The binder covers a largely hydrophobic surface of neighboring helices and their flanking loops on an armadillo repeat-containing domain-containing protein from Elapinae. Every structure and every change in binding described here comes from computation, with nothing measured.

Target sequence: MLFEGNERTQVQVLKVLVNLSANPAMAEHLLNSQAPPLLSLFDGYINKDVLLRVLVFATNLTKSMRHDKGSAIHNRYNEDSIFSTLSDSSLYTQKLASLLHHHDAEIKEQVAKLIMQQC

Starting minibinder, 80 residues: DDMDLEIFEFFLKILQELLEPLREEKKEKEAEADDGDEDGDEENEEEIEFLEEIMEILEKAIKDLTKYLKKKKKKKKKSQ

Modelled complex:
Amino acid sequence: MLFEGNERTQVQVLKVLVNLSANPAMAEHLLNSQAPPLLSLFDGYINKDVLLRVLVFATNLTKSMRHDKGSAIHNRYNEDSIFSTLSDSSLYTQKLASLLHHHDAEIKEQVAKLIMQQC
Amino acid sequence: DDMDLEIFEFFLKILQELLEPLREEKKEKEAEADDGDEDGDEENEEEIEFLEEIMEILEKAIKDLTKYLKKKKKKKKKSQ
Repeated sequence: MLFEGNERTQVQVLKVLVNLSANPAMAEHLLNSQAPPLLSLFDGYINKDVLLRVLVFATNLTKSMRHDKGSAIHNRYNEDSIFSTLSDSSLYTQKLASLLHHHDAEIKEQVAKLIMQQC
Repeated sequence: DDMDLEIFEFFLKILQELLEPLREEKKEKEAEADDGDEDGDEENEEEIEFLEEIMEILEKAIKDLTKYLKKKKKKKKKSQ
């Protein structure tokens, strides 16, 4: 493949987001950001490399959510924020439950980690 | 296909918004380097280089994603 395809660009963008989500200050900004269609990426038909990275992205952000419960939460109560999507969304819970049945072992393992973090 | 474009438009906006805090932090570190002694300057230079590396990564991702989205919108408009 001599040119960046649809999946390659998506993967590279998600790799940057994953790296940023591991940094607490950047994770805080990301959680406050608006991404209403985020859950469209939590689909078993999505390319594995894209899906795995969006799951790692969510894992990193969920880890940051558990450490950051201060007054900044008021800015994150926007229903379309990434924080709201990952913390209090029945659709997100349904997506994760569905992905536990994914055919790929790496995907299932990452989803299991995410579900354990919700508890 | 249309769903991929939508979320990545929001990712583009998010990446662009991250540049502002990084730019401000770099300016702050550059001002401190002008005041410091040689030992302080070395540490600030490393921090400035780190910030520049992150900013370059973000700027490249923004550029590539902008080009990608522009190309995808062109194909969608043509097929309509």

The first variant swaps binder Pro21 to Arg, at a first-helix position with no steady target contact. It is predicted to improve binding and becomes the current lead. Arg21 lies against target His29 and hydrogen-bonds to it, while binder Leu18 gains target Leu20 and Met26. Removing proline may also steady the helix.

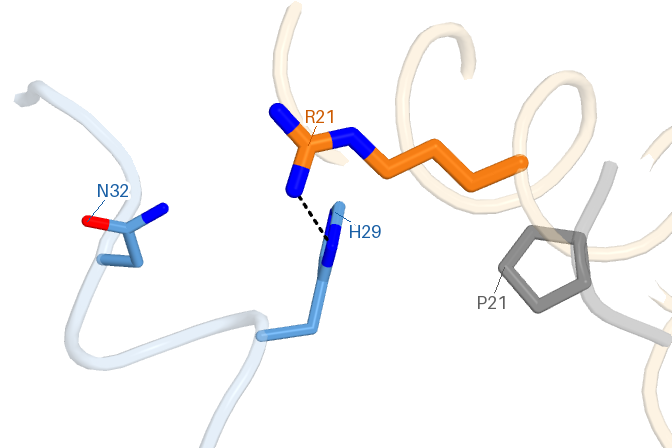
Binder Pro21 to Arg, with the old side chain gray, the new one orange, and target His29 and Asn32 blue. Here and below, any dashes link polar atoms that lie close in one sampled model; the text counts only contacts that most of the models share.

Three binder swaps come together: Phe8 to Arg, Leu18 to Phe and Lys72 to Gln. Phe8 rests on target Gln10, Val13 and Leu14, Leu18 on target Leu20, Met26 and His29, and Lys72 on target Asn6. Predicted binding is far weaker, with no reliable placement of the binder. Burying a charge at position 8 is a plausible but unisolated cause.

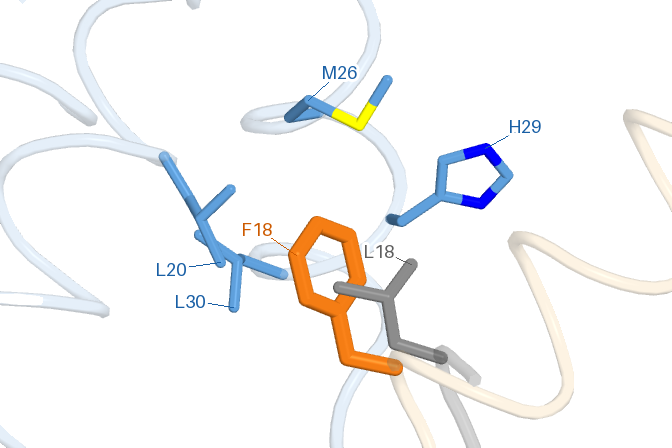
Binder Leu18 to Phe, beside target Leu20, Met26, His29 and Leu30.

Binder Tyr68 to Asp replaces a second-helix ring that meets target Asn6 and Thr9. The variant underperforms badly in silico, and its position on the target is uncertain. A short carboxylate probably cannot cover the same surface.

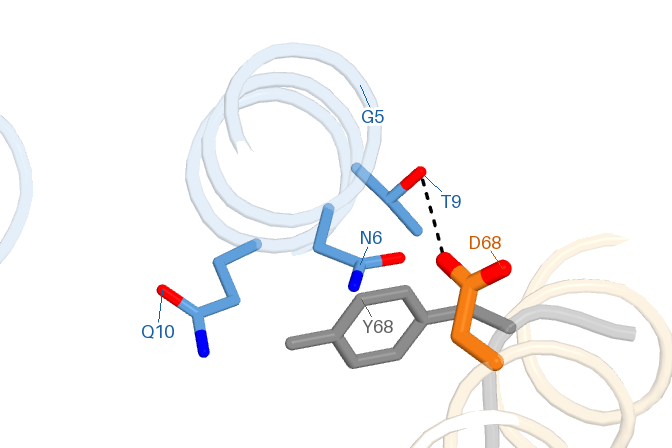
Binder Tyr68 to Asp, near target Asn6, Thr9 and Gln10.

Binder Phe8 to Trp enlarges the ring on target Gln10, Val13 and Leu14, while Arg21 to Asn shortens the partner of target His29. The pair is predicted to impair binding sharply. Trp8 keeps the same neighbors, but Asn21 only grazes His29, without the hydrogen bond, and binder Leu18 loses target Leu20. Either crowding or lost reach could be responsible.

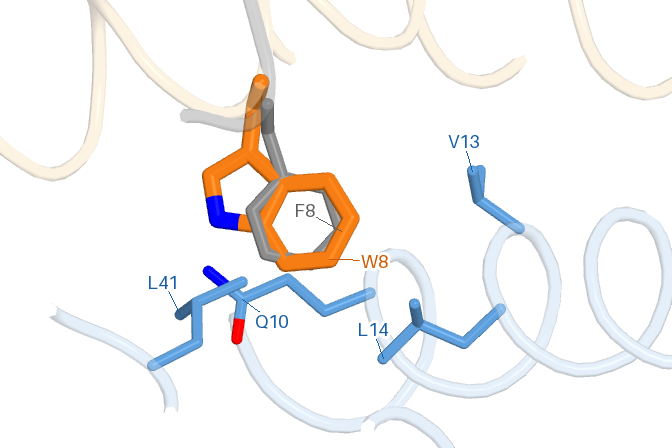
Binder Phe8 to Trp, among target Gln10, Val13, Leu14 and Leu41.

Next come binder Ile7 to Met, Phe8 to Leu and Leu65 to Phe. Ile7 sits against target Pro37, Leu38 and Leu41, and the other two share target Val13. Predicted binding is much weaker, and no dependable complex emerges. All three stay hydrophobic, suggesting that shape matters at one or more of these sites.

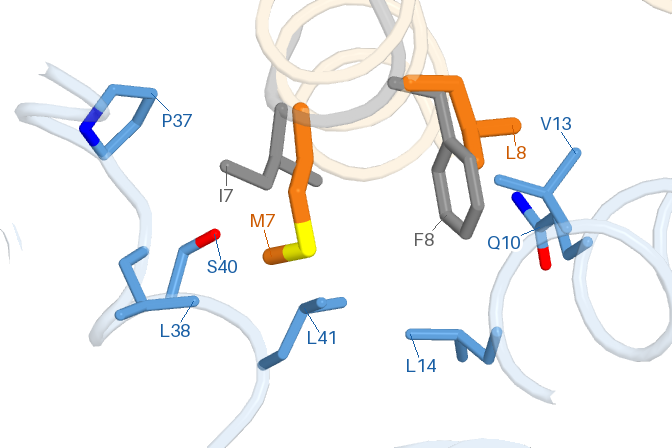
Binder Phe8 to Leu and Ile7 to Met, overlaid on the lead's pose, with target Val13, Leu14, Pro37 and Leu41.

Binder Ile57 to Gln changes a second-helix contact with target Val16. This strongly underperforms in silico. Gln57 hydrogen-bonds to target Asn19 instead, while binder Glu6 loses target Pro37, and binder Ile7 and Phe11 lose target Leu38. The new bond apparently cannot repay the lost packing.

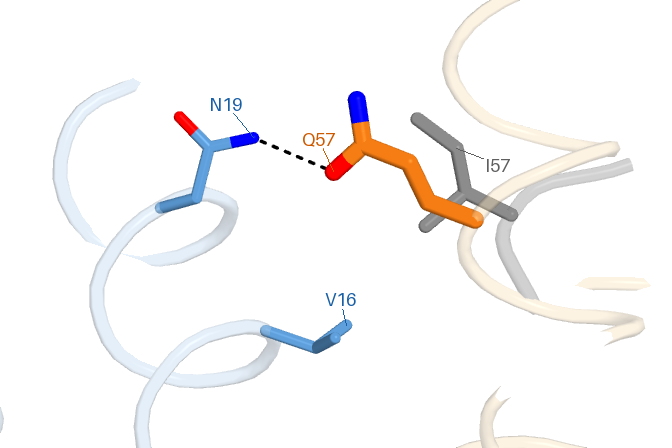
Binder Ile57 to Gln, with target Val16 and Asn19.

Binder Glu6 to Phe is paired with Leu18 to Ile. Glu6 touches target Pro37, and Leu18 touches target Leu20, Met26 and His29. Predicted binding is stronger, so both join Arg21 in the current lead. Phe6 stays on Pro37, while Ile18 trades Met26 for target Leu30. Binder Leu15 gains target Leu17, and Arg21 moves from target His29 to Met26. An aromatic face probably suits proline's ring better than a carboxylate does, although neither swap is tested alone.

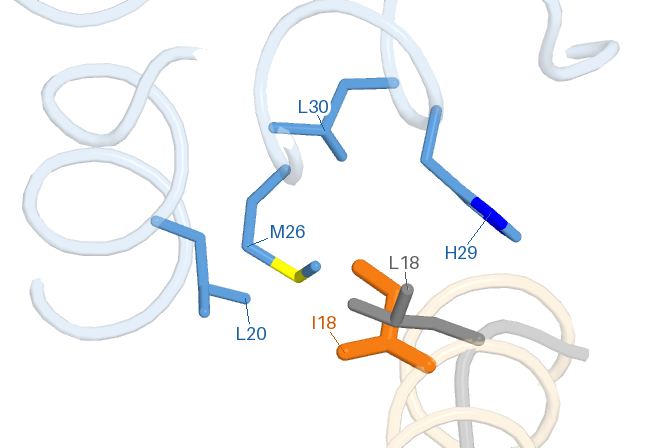
Binder Leu18 to Ile, beside target Leu20, Met26, His29 and Leu30.

Binder Phe11 to Leu comes with Glu25 to Asp. Phe11 spans target Val13, Leu14, Leu17, Leu38 and Leu41, whereas Glu25 has no steady partner. The variant is predicted to impair binding severely and finds no convincing pose. Leucine may be too small to bridge this patch.

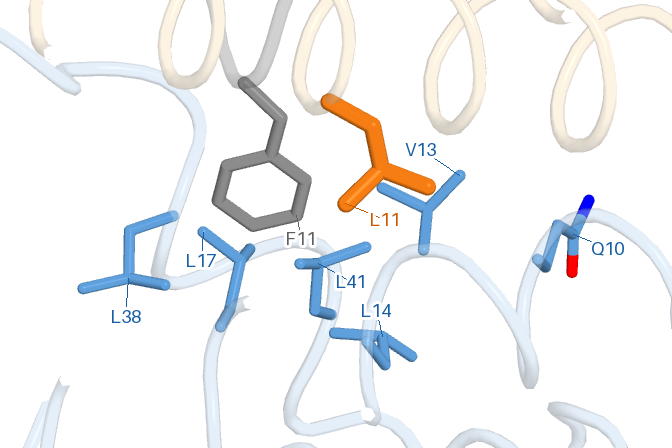
Binder Phe11 to Leu, among target Val13, Leu14, Leu17, Leu38 and Leu41.

Binder Leu65 to Ile alters the branching of a side chain on target Val13. Predicted binding is far weaker, with the docking unresolved. Since the Phe65 variant also fares poorly, leucine's shape may matter, but this contact hardly explains so large an effect.

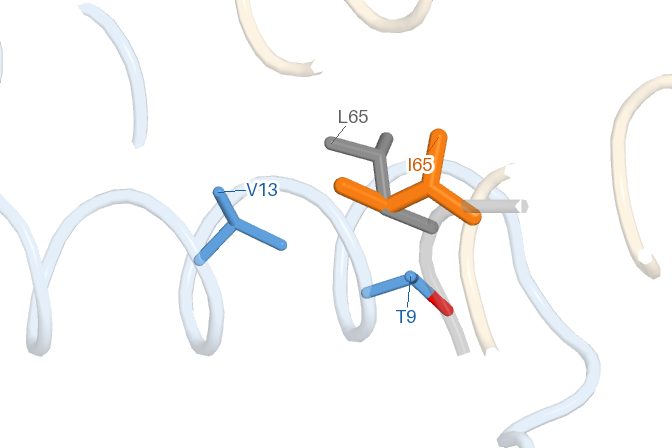
Binder Leu65 to Ile, near target Thr9 and Val13.

Binder Met3 to Arg changes a loop residue on target Ser40, alongside Glu25 to Asp away from the interface. Predicted binding is essentially unchanged, and neither swap is kept. Arg3 just brushes Ser40 and Asp25 remains without a partner, so both sites look peripheral.

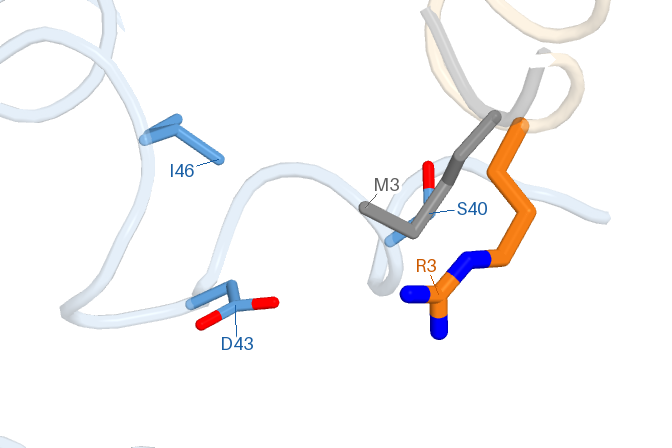
Binder Met3 to Arg, with target Ser40, Asp43 and Ile46.

Another variant combines binder Phe8 to Met, Phe11 to Arg and Arg21 to Asn. Both rings touch target Val13 and Leu14, and Arg21 meets target Met26. It underperforms heavily in silico, with no trustworthy bound arrangement. Arginine among the target's leucines is a likely liability, though the other swaps may contribute.

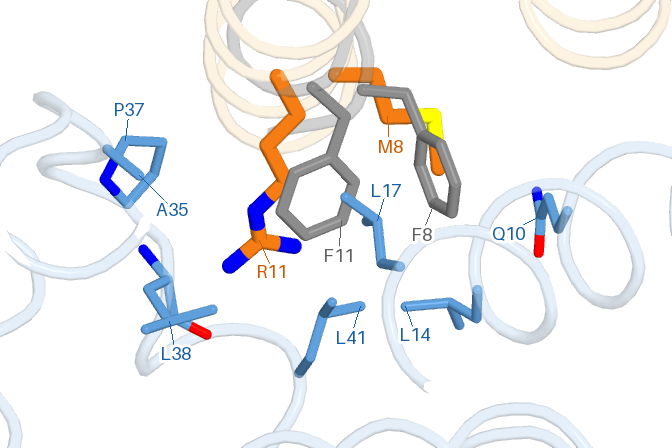
Binder Phe11 to Arg and Phe8 to Met, overlaid on the lead's pose, with target Leu14, Leu17, Leu38 and Leu41.

Binder Tyr68 to Asp returns on the current lead, where the tyrosine touches target Asn6, Thr9 and Gln10 and hydrogen-bonds to Gln10. Predicted binding is again far weaker and the pose uncertain, consistent with a need for tyrosine's reach and broad ring.

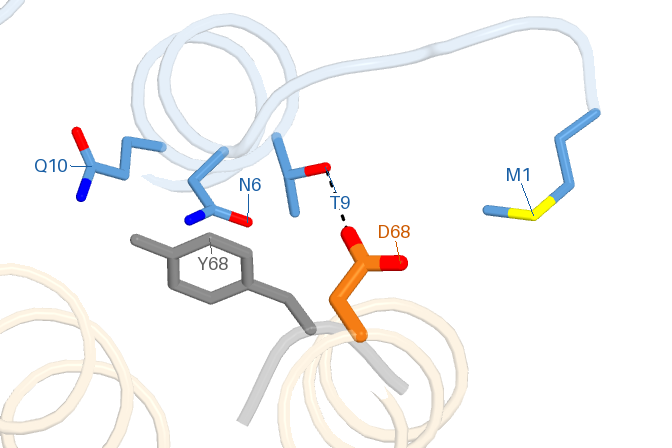
Binder Tyr68 to Asp, beside target Met1, Asn6, Thr9 and Gln10.

Binder Phe11 to Leu, on the target's leucine cluster, is now paired with Glu17 to Gln, at a site that skims target His29 and Ser33. This is predicted to impair binding greatly, and the binder shifts. Leu11 touches target Gln10, Val13 and Leu14 but no longer Leu17, Leu38 or Leu41. Gln17 meets target Ser33 and Gln34, hydrogen-bonding to the latter's backbone. Binder Asp4 gains a hydrogen bond to target Asn6, binder Met3 moves from target Ser40 to Ile46, and binder Ile7 loses target Pro37 and Leu38. Polar gains at the edges seem unable to offset a less filled center.

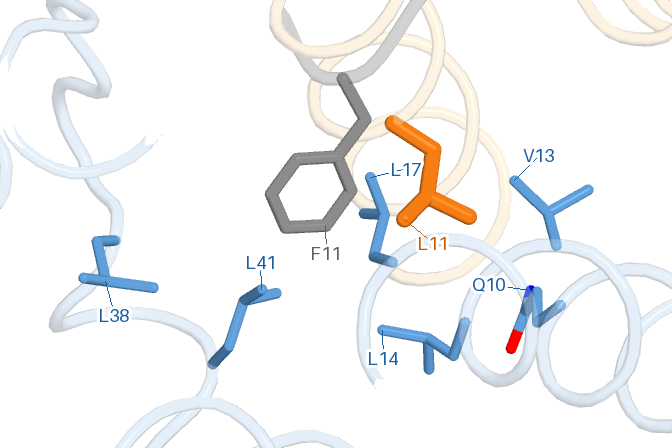
Binder Phe11 to Leu, with target Gln10, Val13, Leu14, Leu17, Leu38 and Leu41.

Binder Leu15 to Asn changes a first-helix contact with target Leu17. The variant underperforms by a wide margin in silico and cannot be placed with confidence. An amide facing leucine probably sheds water without finding a hydrogen-bond partner.

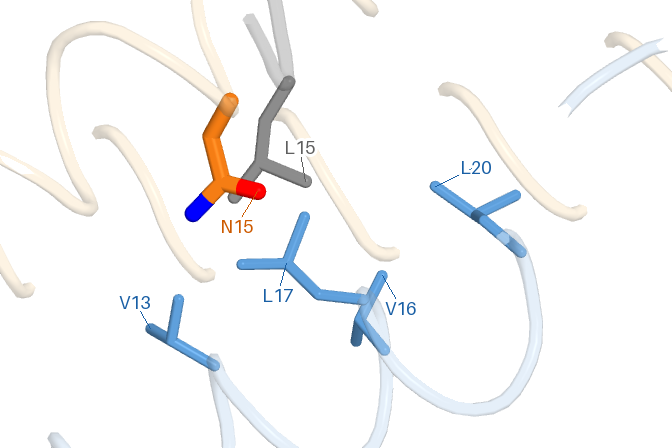
Binder Leu15 to Asn, near target Val13, Val16, Leu17 and Leu20.

Binder Phe11 to Lys changes only the ring lying across target Val13 and the leucine cluster. Predicted binding is much weaker, with no settled pose. This isolates position 11, where a flexible, charged chain seems a poor match for the nonpolar surroundings.

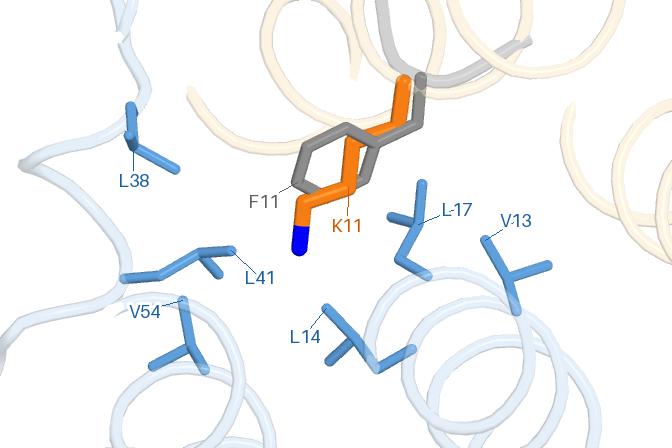
Binder Phe11 to Lys, overlaid on the lead's pose, with target Leu14, Leu17, Leu38 and Leu41.

Binder Glu17 to Gln, Ile54 to Val and Asp64 to Leu come together. Glu17 skims target His29 and Ser33, Ile54 has no steady contact, and Asp64 grazes target Thr9 and Gln12. The variant outperforms in silico and becomes the current lead. Leu64 settles against target Phe3, Thr9 and Gln12, while Gln17 stays marginal and Val54 brushes target Leu20. Binder Ile57 gains target Phe3 and Val16, and binder Leu58 gains target Leu20. Meanwhile, binder Phe11, Ile18 and Arg21 lose target Val13, Leu20 and Met26, respectively. Broader nonpolar packing along the second helix is the likely benefit, though no single swap can be credited.

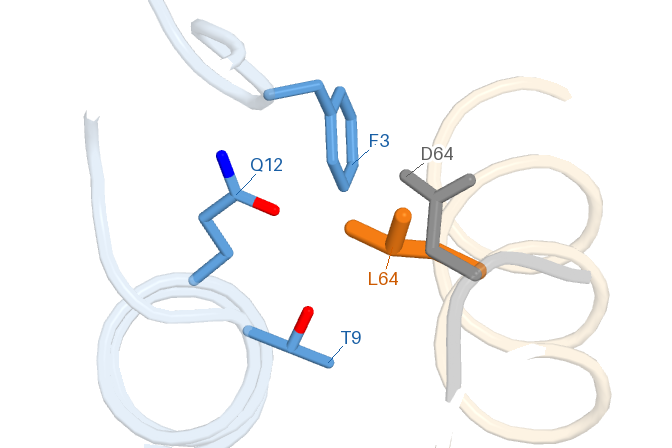
Binder Asp64 to Leu, beside target Phe3, Thr9 and Gln12.

This lead is the best design overall, with far stronger predicted binding than the start. It carries Glu6 to Phe, Glu17 to Gln, Leu18 to Ile, Pro21 to Arg, Ile54 to Val and Asp64 to Leu.

Final sequence: DDMDLFIFEFFLKILQQILERLREEKKEKEAEADDGDEDGDEENEEEIEFLEEVMEILEKAIKLLTKYLKKKKKKKKKSQ

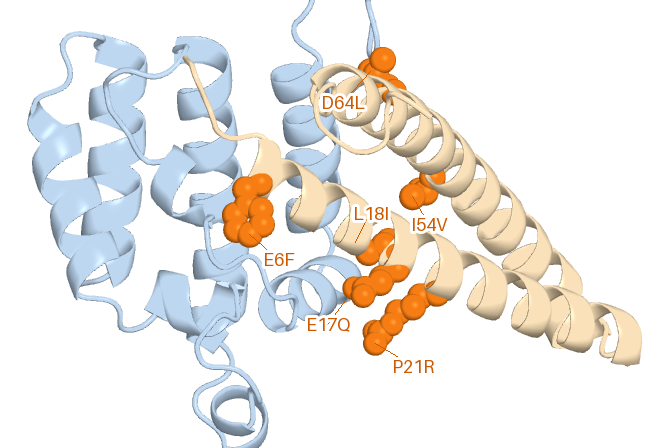
The final complex, with the target pale blue, the binder pale orange, and side chains that differ from the start as orange spheres.

The predictions favor two helices presenting a closely fitted hydrophobic face. On the binder's first helix, that means phenylalanines at 8 and 11 over the patch around target Leu14, supported by aliphatic residues at 7, 15 and 18 and by rings at 6 and 10 against target Pro37. Arginine is preferred to proline at 21, although its contacts do not persist. On the second helix, they favor Ile57 on target Val16, Leu65 on target Val13, Tyr68 on target Thr9 and Gln10, and probably Leu64 by target Phe3. They argue against charge at binder positions 11 and 68, amides at 15 and 57, and trading central packing for peripheral hydrogen bonds. Even a swap as mild as Leu65 to Ile can cost much of the predicted binding.